The binder, an antibody Fv, covers a patch of helices and loops on an NAD(P)-binding domain-containing protein from leotiomyceta. The patch combines aromatic loop residues and helical leucines with several aspartates and arginines.

Target sequence: MLVLVTGVTGNLGLHLIESLSSRGHKVRGLGRSPDKLTEEQRSKLESFVEIQNYWDVDALDRACNGVDAVICAYAGTPVMHLDAQLLLLRTAERAGISRFLAASWNCDWRQL

Starting design: VH: QVQLQQSGAELVKPGASVKLSCKASGYISTNNVANWVRQRPEQGLEWIGWIIPRYDFTQYNEKFKGKATLTTDTSSSTAYMQLSRLTSEDSAVYFCARVVPSEYEYYWGQGTLVTVSA VL: DIVMTQSPATLSVTPGDRVSLSCRASQSIDNDLHWYQQKSHESPRLLIKYANQRLSGIPSRFSGSGSGSDFTLSINSVEPEDVGVYYCQNTYSIPITFGAGTKLELK

Predicted structure:
């Protein structure tokens, strides 16, 4: 599968690159700076989509294009996670992606 | 050369509602966010909320929930803000600002004066 | 909400002075801090984005520095047209918040 991982340069995102790649999945990264990844880590990505802020919908649409599943691994405060997760979820819905996982799943997204 | 044209000044009575508009003249990327900001006399800038037209996605400052309602008409490149149950405390200049994320470029309208007077 | 505290409230200057305007966030906001200038009867104008990135068309006498919670706007040689109010803006999280402003005026 092609799996989009947001927050890909964060601690959880780095772990997901290794875990998913070792199981034969292709990984697309979404984050602020690819330079935070080592050359080895970047080589494990199918591609990296740069995004400066969570509301850049062109970047979100590019990130979700052709993707089978999304893992939302944003770092930050719970409020910032919820805002970014909601917009990403709406992007995934528009793209017809049915497999969405929030790494900080202790937030109830349905309240929105 | 994008300019944001805001609707004209409003003089209204307490309890009324008003709908302000902000139209982009010229091309602006559909990947923009329309912000609304209030500036009351002798006070600074207060963020009211924003709308992302492509997703019809809104977020509000909690103090303006129930006061402000943000909408868009993408066919005319116009953003709207309705202000409800106005009081004299709502007398202010209301700015719209559109932000294009790829370069973090801002476009500001000229502001709309709303005066609430008995 | 993230509170943005600007100091001083007013700064009286002579053309040619070097000045620094302070902005402090109530928590770390990384570099999601932007500086605006507002002249009398005008809309705000963005000067500096992401703490230190000067926008095209902004004079080189303006510069920004800092990260985390302490930020500075510097004007290395004030000109008469720089009179106005300067605001810092947090975009790290909603609600987006502004400082109360620093008024720059001529002596």
């Amino acid at each position: 599968m092609l799996v989009l991982v947001t927050g890909v340069t964060g601690n959880l995102g780095l772990h997901l690159i290794e875990s998913l790649s070792s199981r034969g999945h292709k990984v697309r990264g979404l984050g602020r700076s690819p330079d935070k990844l080592t050359e080895e880590q970047r080589s494990k990505l199918e591609s990296f989509v740069e995004i400066q802020n969570y509301w850049d919908v062109d970047a979100l649409d590019r990130a979700c294009n052709g993707v089978d599943a999304v893992i939302c691994a944003y770092a930050g405060t719970p409020v910032m996670h919820l805002d970014a997760q909601l917009l990403l979820l709406r992007t995934a819905e528009r793209a017809g992606i049915s497999r969405f996982l929030a790494a900080s799943w202790n937030c109830d997204w349905r309240q929105l | 050369q994008v300019q944001l044209q805001q609707s004209g000044a409003e003089l209204v009575k307490p309890g009324a509602s008003v709908k302000l508009s902000c139209k982009a003249s010229g091309y602006i990327s559909t990947n923009n966010v329309a912000n609304w900001v209030r500036q009351r006399p002798e006070q600074g800038l207060e963020w009211i909320g924003w709308i992302i037209p492509r997703y019809d996605f809104t977020q509000y400052n909690e103090k303006f929930k129930g006061k402000a309602t943000l909408t868009t008409d993408t066919s005319s490149s116009t953003a709207y803000m309705q202000l409800s149950r106005l009081t004299s405390e709502d007398s202010a200049v209301y700015f719209c600002a559109r932000v294009v994320p790829s370069e973090y470029e801002y476009y500001w309208g000229q502001g709309t004066l709303v005066t609430v007077s008995a | 909400d993230i509170v943005m505290t600007q100091s001083p409230a007013t700064l009286s200057v002579t053309p040619g002075d070097r000045v620094s305007l302070s902005c402090r966030a109530s928590q770390s906001i990384d570099n999601d801090l932007h500086w605006y200038q507002q002249k009398s009867h005008e809309s705000p104008r963005l000067l500096i984005k992401y703490a230190n990135q000067r926008l095209s068309g902004i004079p080189s006498r303006f510069s920004g520095s800092g990260s985390g919670s302490d930020f500075t706007l510097s004007i290395n040689s004030v000109e008469p047209e720089d009179v106005g109010v300067y605001y810092c803006q947090n975009t790290y999280s909603i609600p987006i918040t502004f400082g109360a402003g620093t008024k720059l005026e001529l002596k």

All structures and outcomes here are computed, and none has been confirmed by experiment. Residues are numbered sequentially along each chain, with binder residues marked VH or VL.

At the start, CDR-H2 lies against the target helices carrying V57, D61, L87 and T91. Side chains from all the VH CDRs surround target W55, while VL reaches target R32, Q52 and N53.

## VH Y55E and F57H

Predicted binding deteriorates sharply after VH Y55E and F57H. The original rings cover target V57, L86 and L87, and VH Y55 hydrogen-bonds to target D61 and T91. The variant cannot be placed reliably. Glutamate may be repelled by target D61, and histidine offers less nonpolar surface, but their effects cannot be separated.

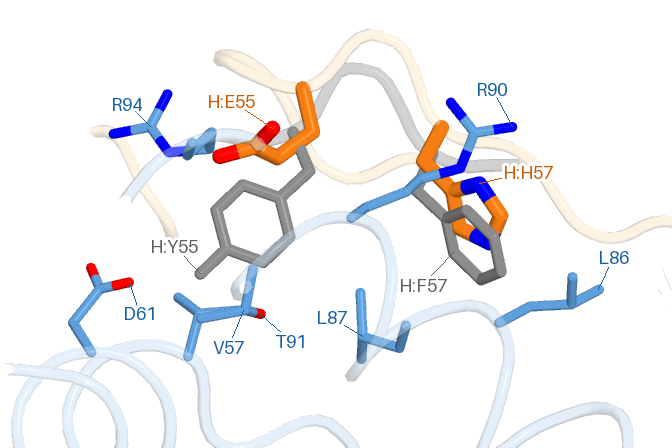
VH Y55E and F57H laid onto the earlier pose near target V57, D61 and L87, with old side chains gray, new ones orange and target residues blue. Each close-up shows one of several predicted models, with close polar atoms joined by dashes; some don't hold up in repeat predictions, and the text doesn't count them.

## VH V100T

Introducing VH V100T lowers the predicted affinity. The valine has no stable contact with the target, and the variant's pose is uncertain, so contacts do not explain the decline.

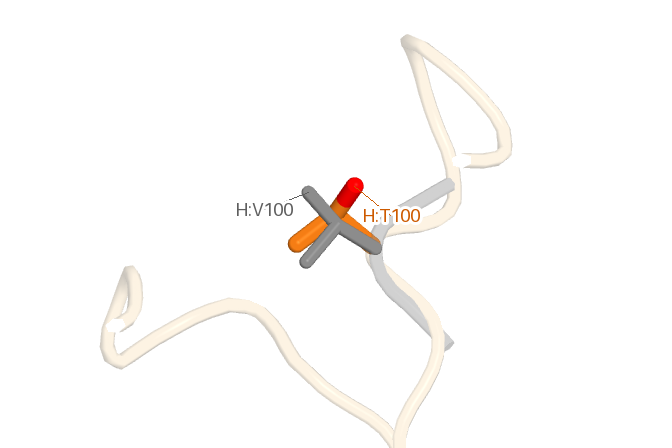
VH V100T, with no target residue close enough to draw.

## VH N31F and I52Y, VL D32Y and I94Q

With VH N31F and I52Y plus VL D32Y and I94Q, predicted affinity is far lower. Originally, VH N31 hydrogen-bonds to target D56 and D58, and VL D32 forms a salt bridge with target R32. VH I52 touches target L87, and VL I94 touches target D83. No dependable pose emerges. Trading polar partners for bulky rings may contribute, though no edit is tested alone.

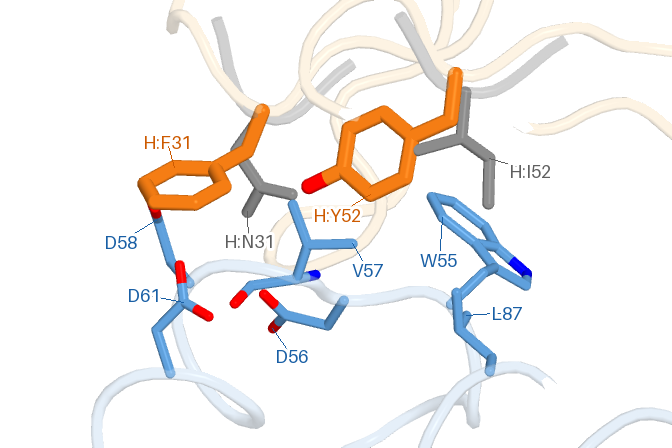
VH N31F and I52Y laid onto the earlier pose near target D56, D58 and L87.

## VH Y106I and VL I96F

VH Y106I with VL I96F likely makes a better binder than the starting design. VH 106 has no lasting target contact before or after. VL I96 also has none, but phenylalanine reaches target W55, plausibly adding favorable contact between aromatic rings. Both edits are carried forward.

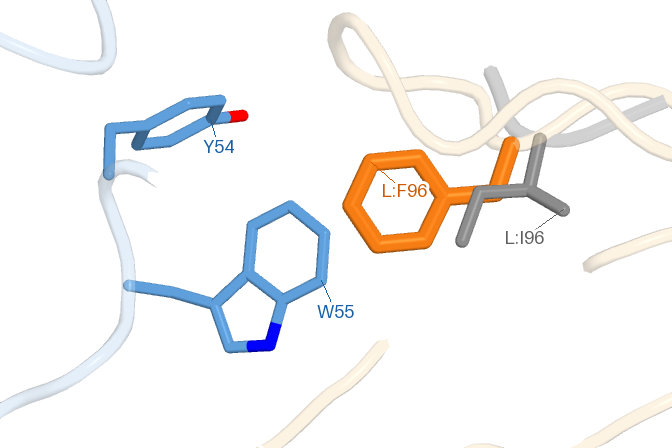
VL I96F beside target Y54 and W55.

## VH Y55W and S102N

In the VH Y55W and S102N variant, the modelled hold on the target is weaker than in the best design so far. Tryptophan still lies against target V57 and L87 but loses the tyrosine's hydrogen bonds to target D61, T91 and R90, suggesting that bulk alone is insufficient. VH 102 only grazes the target with either side chain. Neither edit is kept.

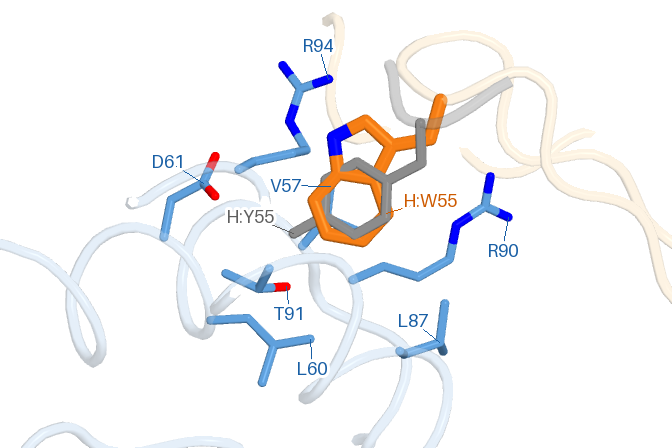
VH Y55W near target V57, D61, L87 and T91.

## VL Y92V

Predicted binding remains comparable after VL Y92V. Tyrosine rests against target M80, whereas the smaller valine only brushes target M80 and Y54. That ring contact appears dispensable, and the best design so far stays unchanged.

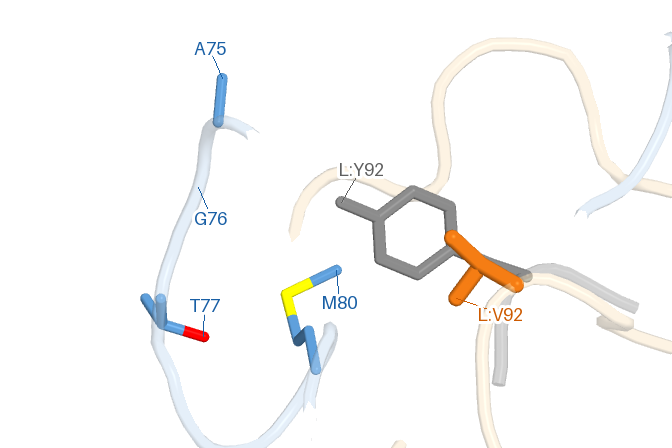
VL Y92V near target T77 and M80.

## VH Y55R

Introducing VH Y55R raises the predicted affinity. Like tyrosine, arginine lies along target V57 and L87 and hydrogen-bonds to target T91, but it makes a salt bridge with target D61. Its long stem and charged tip seem to suit this mixed site, despite the nearby positive charge of target R94. The edit is carried forward.

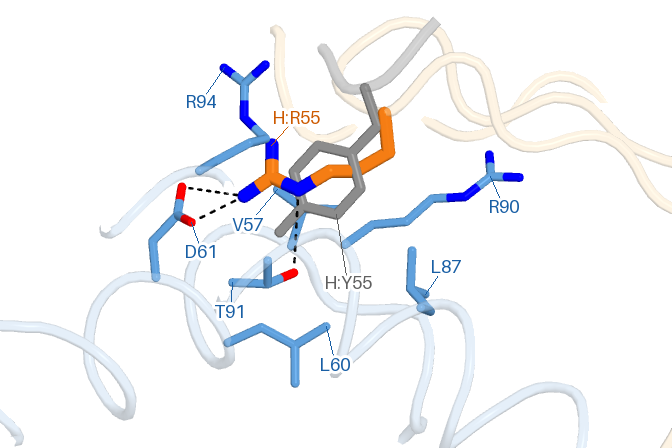
VH Y55R near target V57, D61, T91 and R94.

## VL F96Y

The VL F96Y variant has lower predicted affinity than the best design so far. Phenylalanine here lightly touches target Y54 and W55, while tyrosine skims target W55 and D83. The added hydroxyl finds no hydrogen bond to the target. Elsewhere, VH R55 loses its bond to target T91, but other bonds form, leaving the cause unclear. Phenylalanine stays.

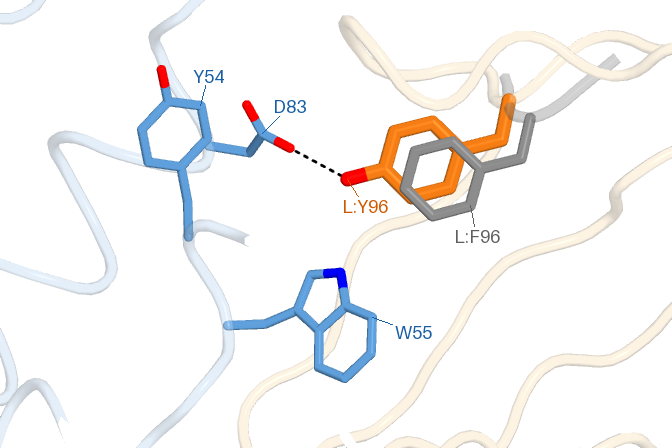
VL F96Y near target Y54, W55 and D83.

## VH R54S, V100T and E103R, VL Y92V

Combining VH R54S, V100T and E103R with VL Y92V likely gives a better binder. VH 54 gives up salt bridges with target D58 and D61 and gains a backbone hydrogen bond with target R94. VH N31 now bonds to those aspartates in place of target D56 and V57, perhaps using room the arginine vacates.

VH T100 grazes target D58, and VL 92 trades contact with target T77 for a light touch on target Y54. VH 103 makes no steady contact, although its charge reversal may suit the acidic patch. No single edit can take the credit, and all are carried forward, including V100T, which fared worse alone.

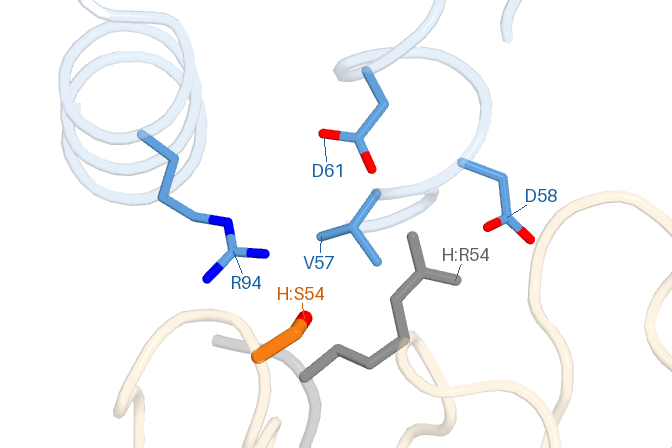
VH R54S near target D58, D61 and R94.

## VH N31R, R55S and F57W, VL Y50N

With VH N31R, R55S and F57W plus VL Y50N, the modelled hold is much weaker, and the pose is unresolved. The edits replace both partners of target D61, the ring against target L86 and L87, and the tyrosine meeting target Q52 and N53. Serine is probably too short to do the work of VH R55, but any of these changes could contribute.

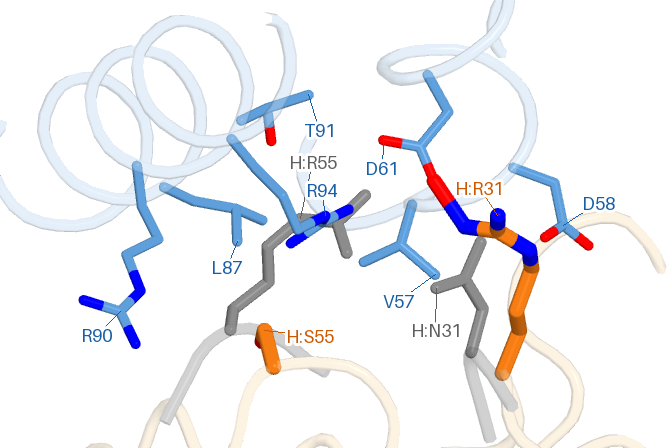
VH R55S and N31R near target D58, D61 and L87.

## VH S29N, V33T, R55N and Q59K

Predicted binding deteriorates after VH S29N, V33T, R55N and Q59K, and the pose shifts. VH N29 gains a hydrogen bond to target D58, and VH K59 turns a hydrogen bond with target D83 into a salt bridge. However, VH T33 loses target W55, and VH N55 retains only target R90. These losses apparently outweigh the polar gains.

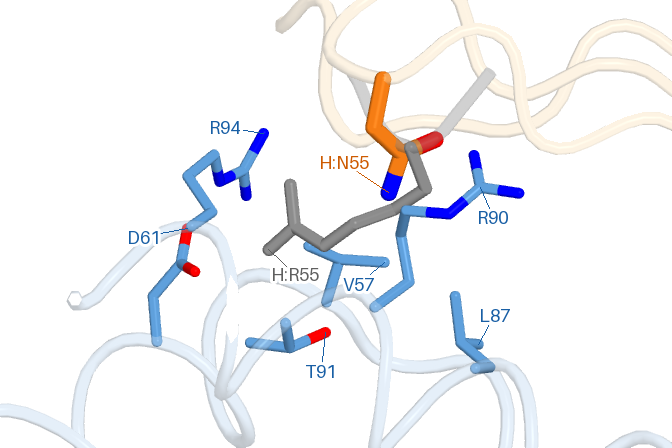
VH R55N near target V57, D61 and R90.

## VH N31D and D56E

Introducing VH N31D and D56E greatly lowers the predicted affinity. Asparagine donates hydrogen bonds to target D58 and D61, whereas aspartate puts a negative charge beside target D56 and D58, making repulsion a likely cause. VH 56 also loses its backbone hydrogen bond with target R90.

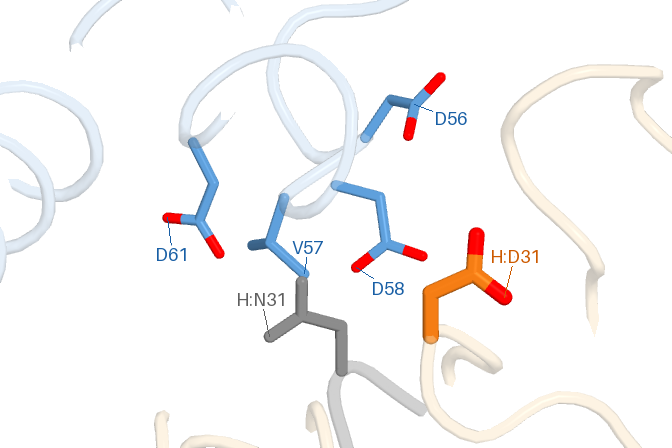
VH N31D near target D56, D58 and D61.

## VH V99Y and VL T91M

The variant with VH V99Y and VL T91M has far lower predicted affinity. VL 91 keeps its backbone hydrogen bond with target W55, but VH 99 and VH V33 both lose contact with that tryptophan. The larger side chains may disrupt the close fit around it.

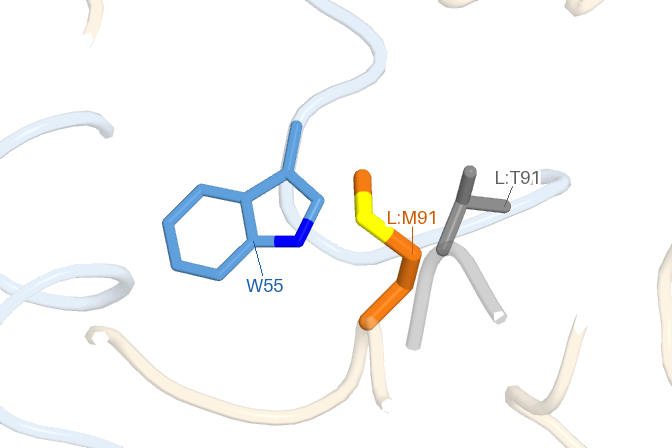
VL T91M beside target W55.

## VH W50F, D56S and P101L, VL V92T

VH W50F, D56S and P101L with VL V92T likely make a much poorer binder. The smaller ring at VH 50 keeps target W55 but loses target Y54, VH 56 loses its bond with target R90, and VL 92 drifts out of contact. VH L101 adds contact with target N53, while VH V33 loses target W55. The damage may be spread over several sites.

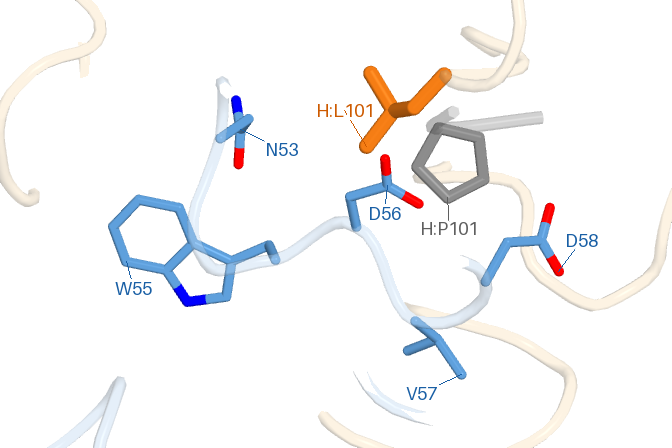
VH P101L near target N53, W55 and D56.

## VL T91Q

In the VL T91Q variant, the modelled hold is weaker. Glutamine touches target W55, but the backbone hydrogen bond with that residue disappears, as does its contact with VL F96. The longer side chain seems to displace more useful interactions.

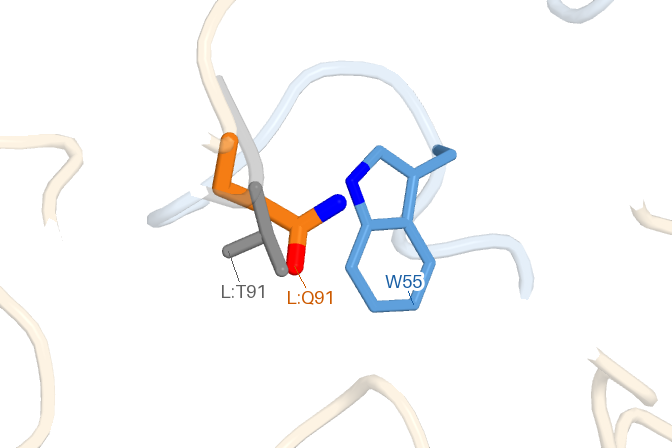
VL T91Q beside target W55.

## VL I94L and F96L

Predicted binding deteriorates after VL I94L and F96L. VL 94 brushes target Y54 and D83 either way, but leucine at VL 96 loses target W55. This echoes the original isoleucine and suggests that an aromatic ring is useful here.

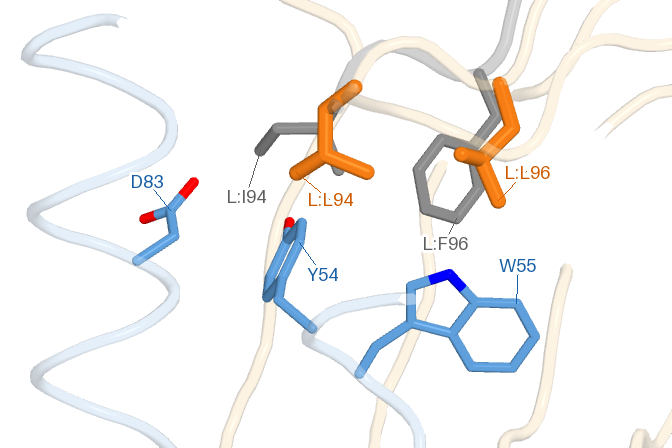
VL I94L and F96L near target Y54, W55 and D83.

## What the predictions favor

The best design overall carries VH R54S, Y55R, V100T, E103R and Y106I, with VL Y92V and I96F. It is predicted to bind far better than the start, with moderate confidence in the modelled interface.

Final design: VH: QVQLQQSGAELVKPGASVKLSCKASGYISTNNVANWVRQRPEQGLEWIGWIIPSRDFTQYNEKFKGKATLTTDTSSSTAYMQLSRLTSEDSAVYFCARVTPSRYEIYWGQGTLVTVSA VL: DIVMTQSPATLSVTPGDRVSLSCRASQSIDNDLHWYQQKSHESPRLLIKYANQRLSGIPSRFSGSGSGSDFTLSINSVEPEDVGVYYCQNTVSIPFTFGAGTKLELK

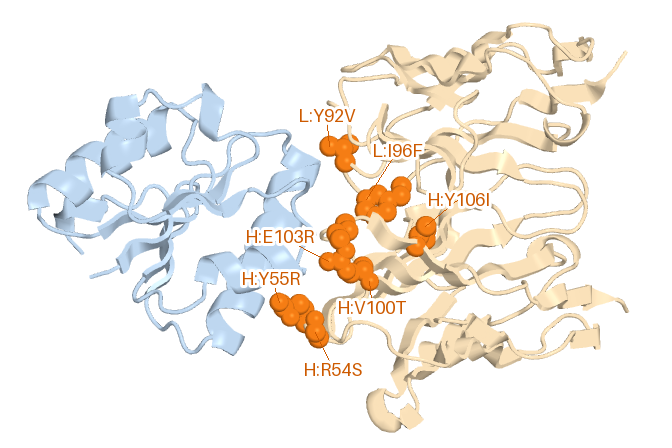
The whole final complex, with the target pale blue, the binder pale orange and side chains that differ from the start as orange spheres.

The predictions favor a close, largely nonpolar fit around target W55, supplied by VH V33, W50, V99, P101 and Y104 and by VL F96. Phenylalanine fares best among the residues tried at VL 96, while threonine at VL 91 preserves a backbone hydrogen bond.

On the helices, they favor a long, positively charged side chain at VH 55, lying across target V57 and L87 to reach target D61. VH I52 and F57 cover the adjoining nonpolar surface, and VH N31 offers a neutral hydrogen-bond donor to target D58 and D61. At the edges, VH Q59 bonds to target D83, VL Y50 meets target Q52 and N53, and VL D30 and D32 pair with target R32.

The changes to avoid, judging mostly from combined edits, are negative charge at VH 31 or 55, short side chains at VH 55, and added bulk at VH 99 or VL 91.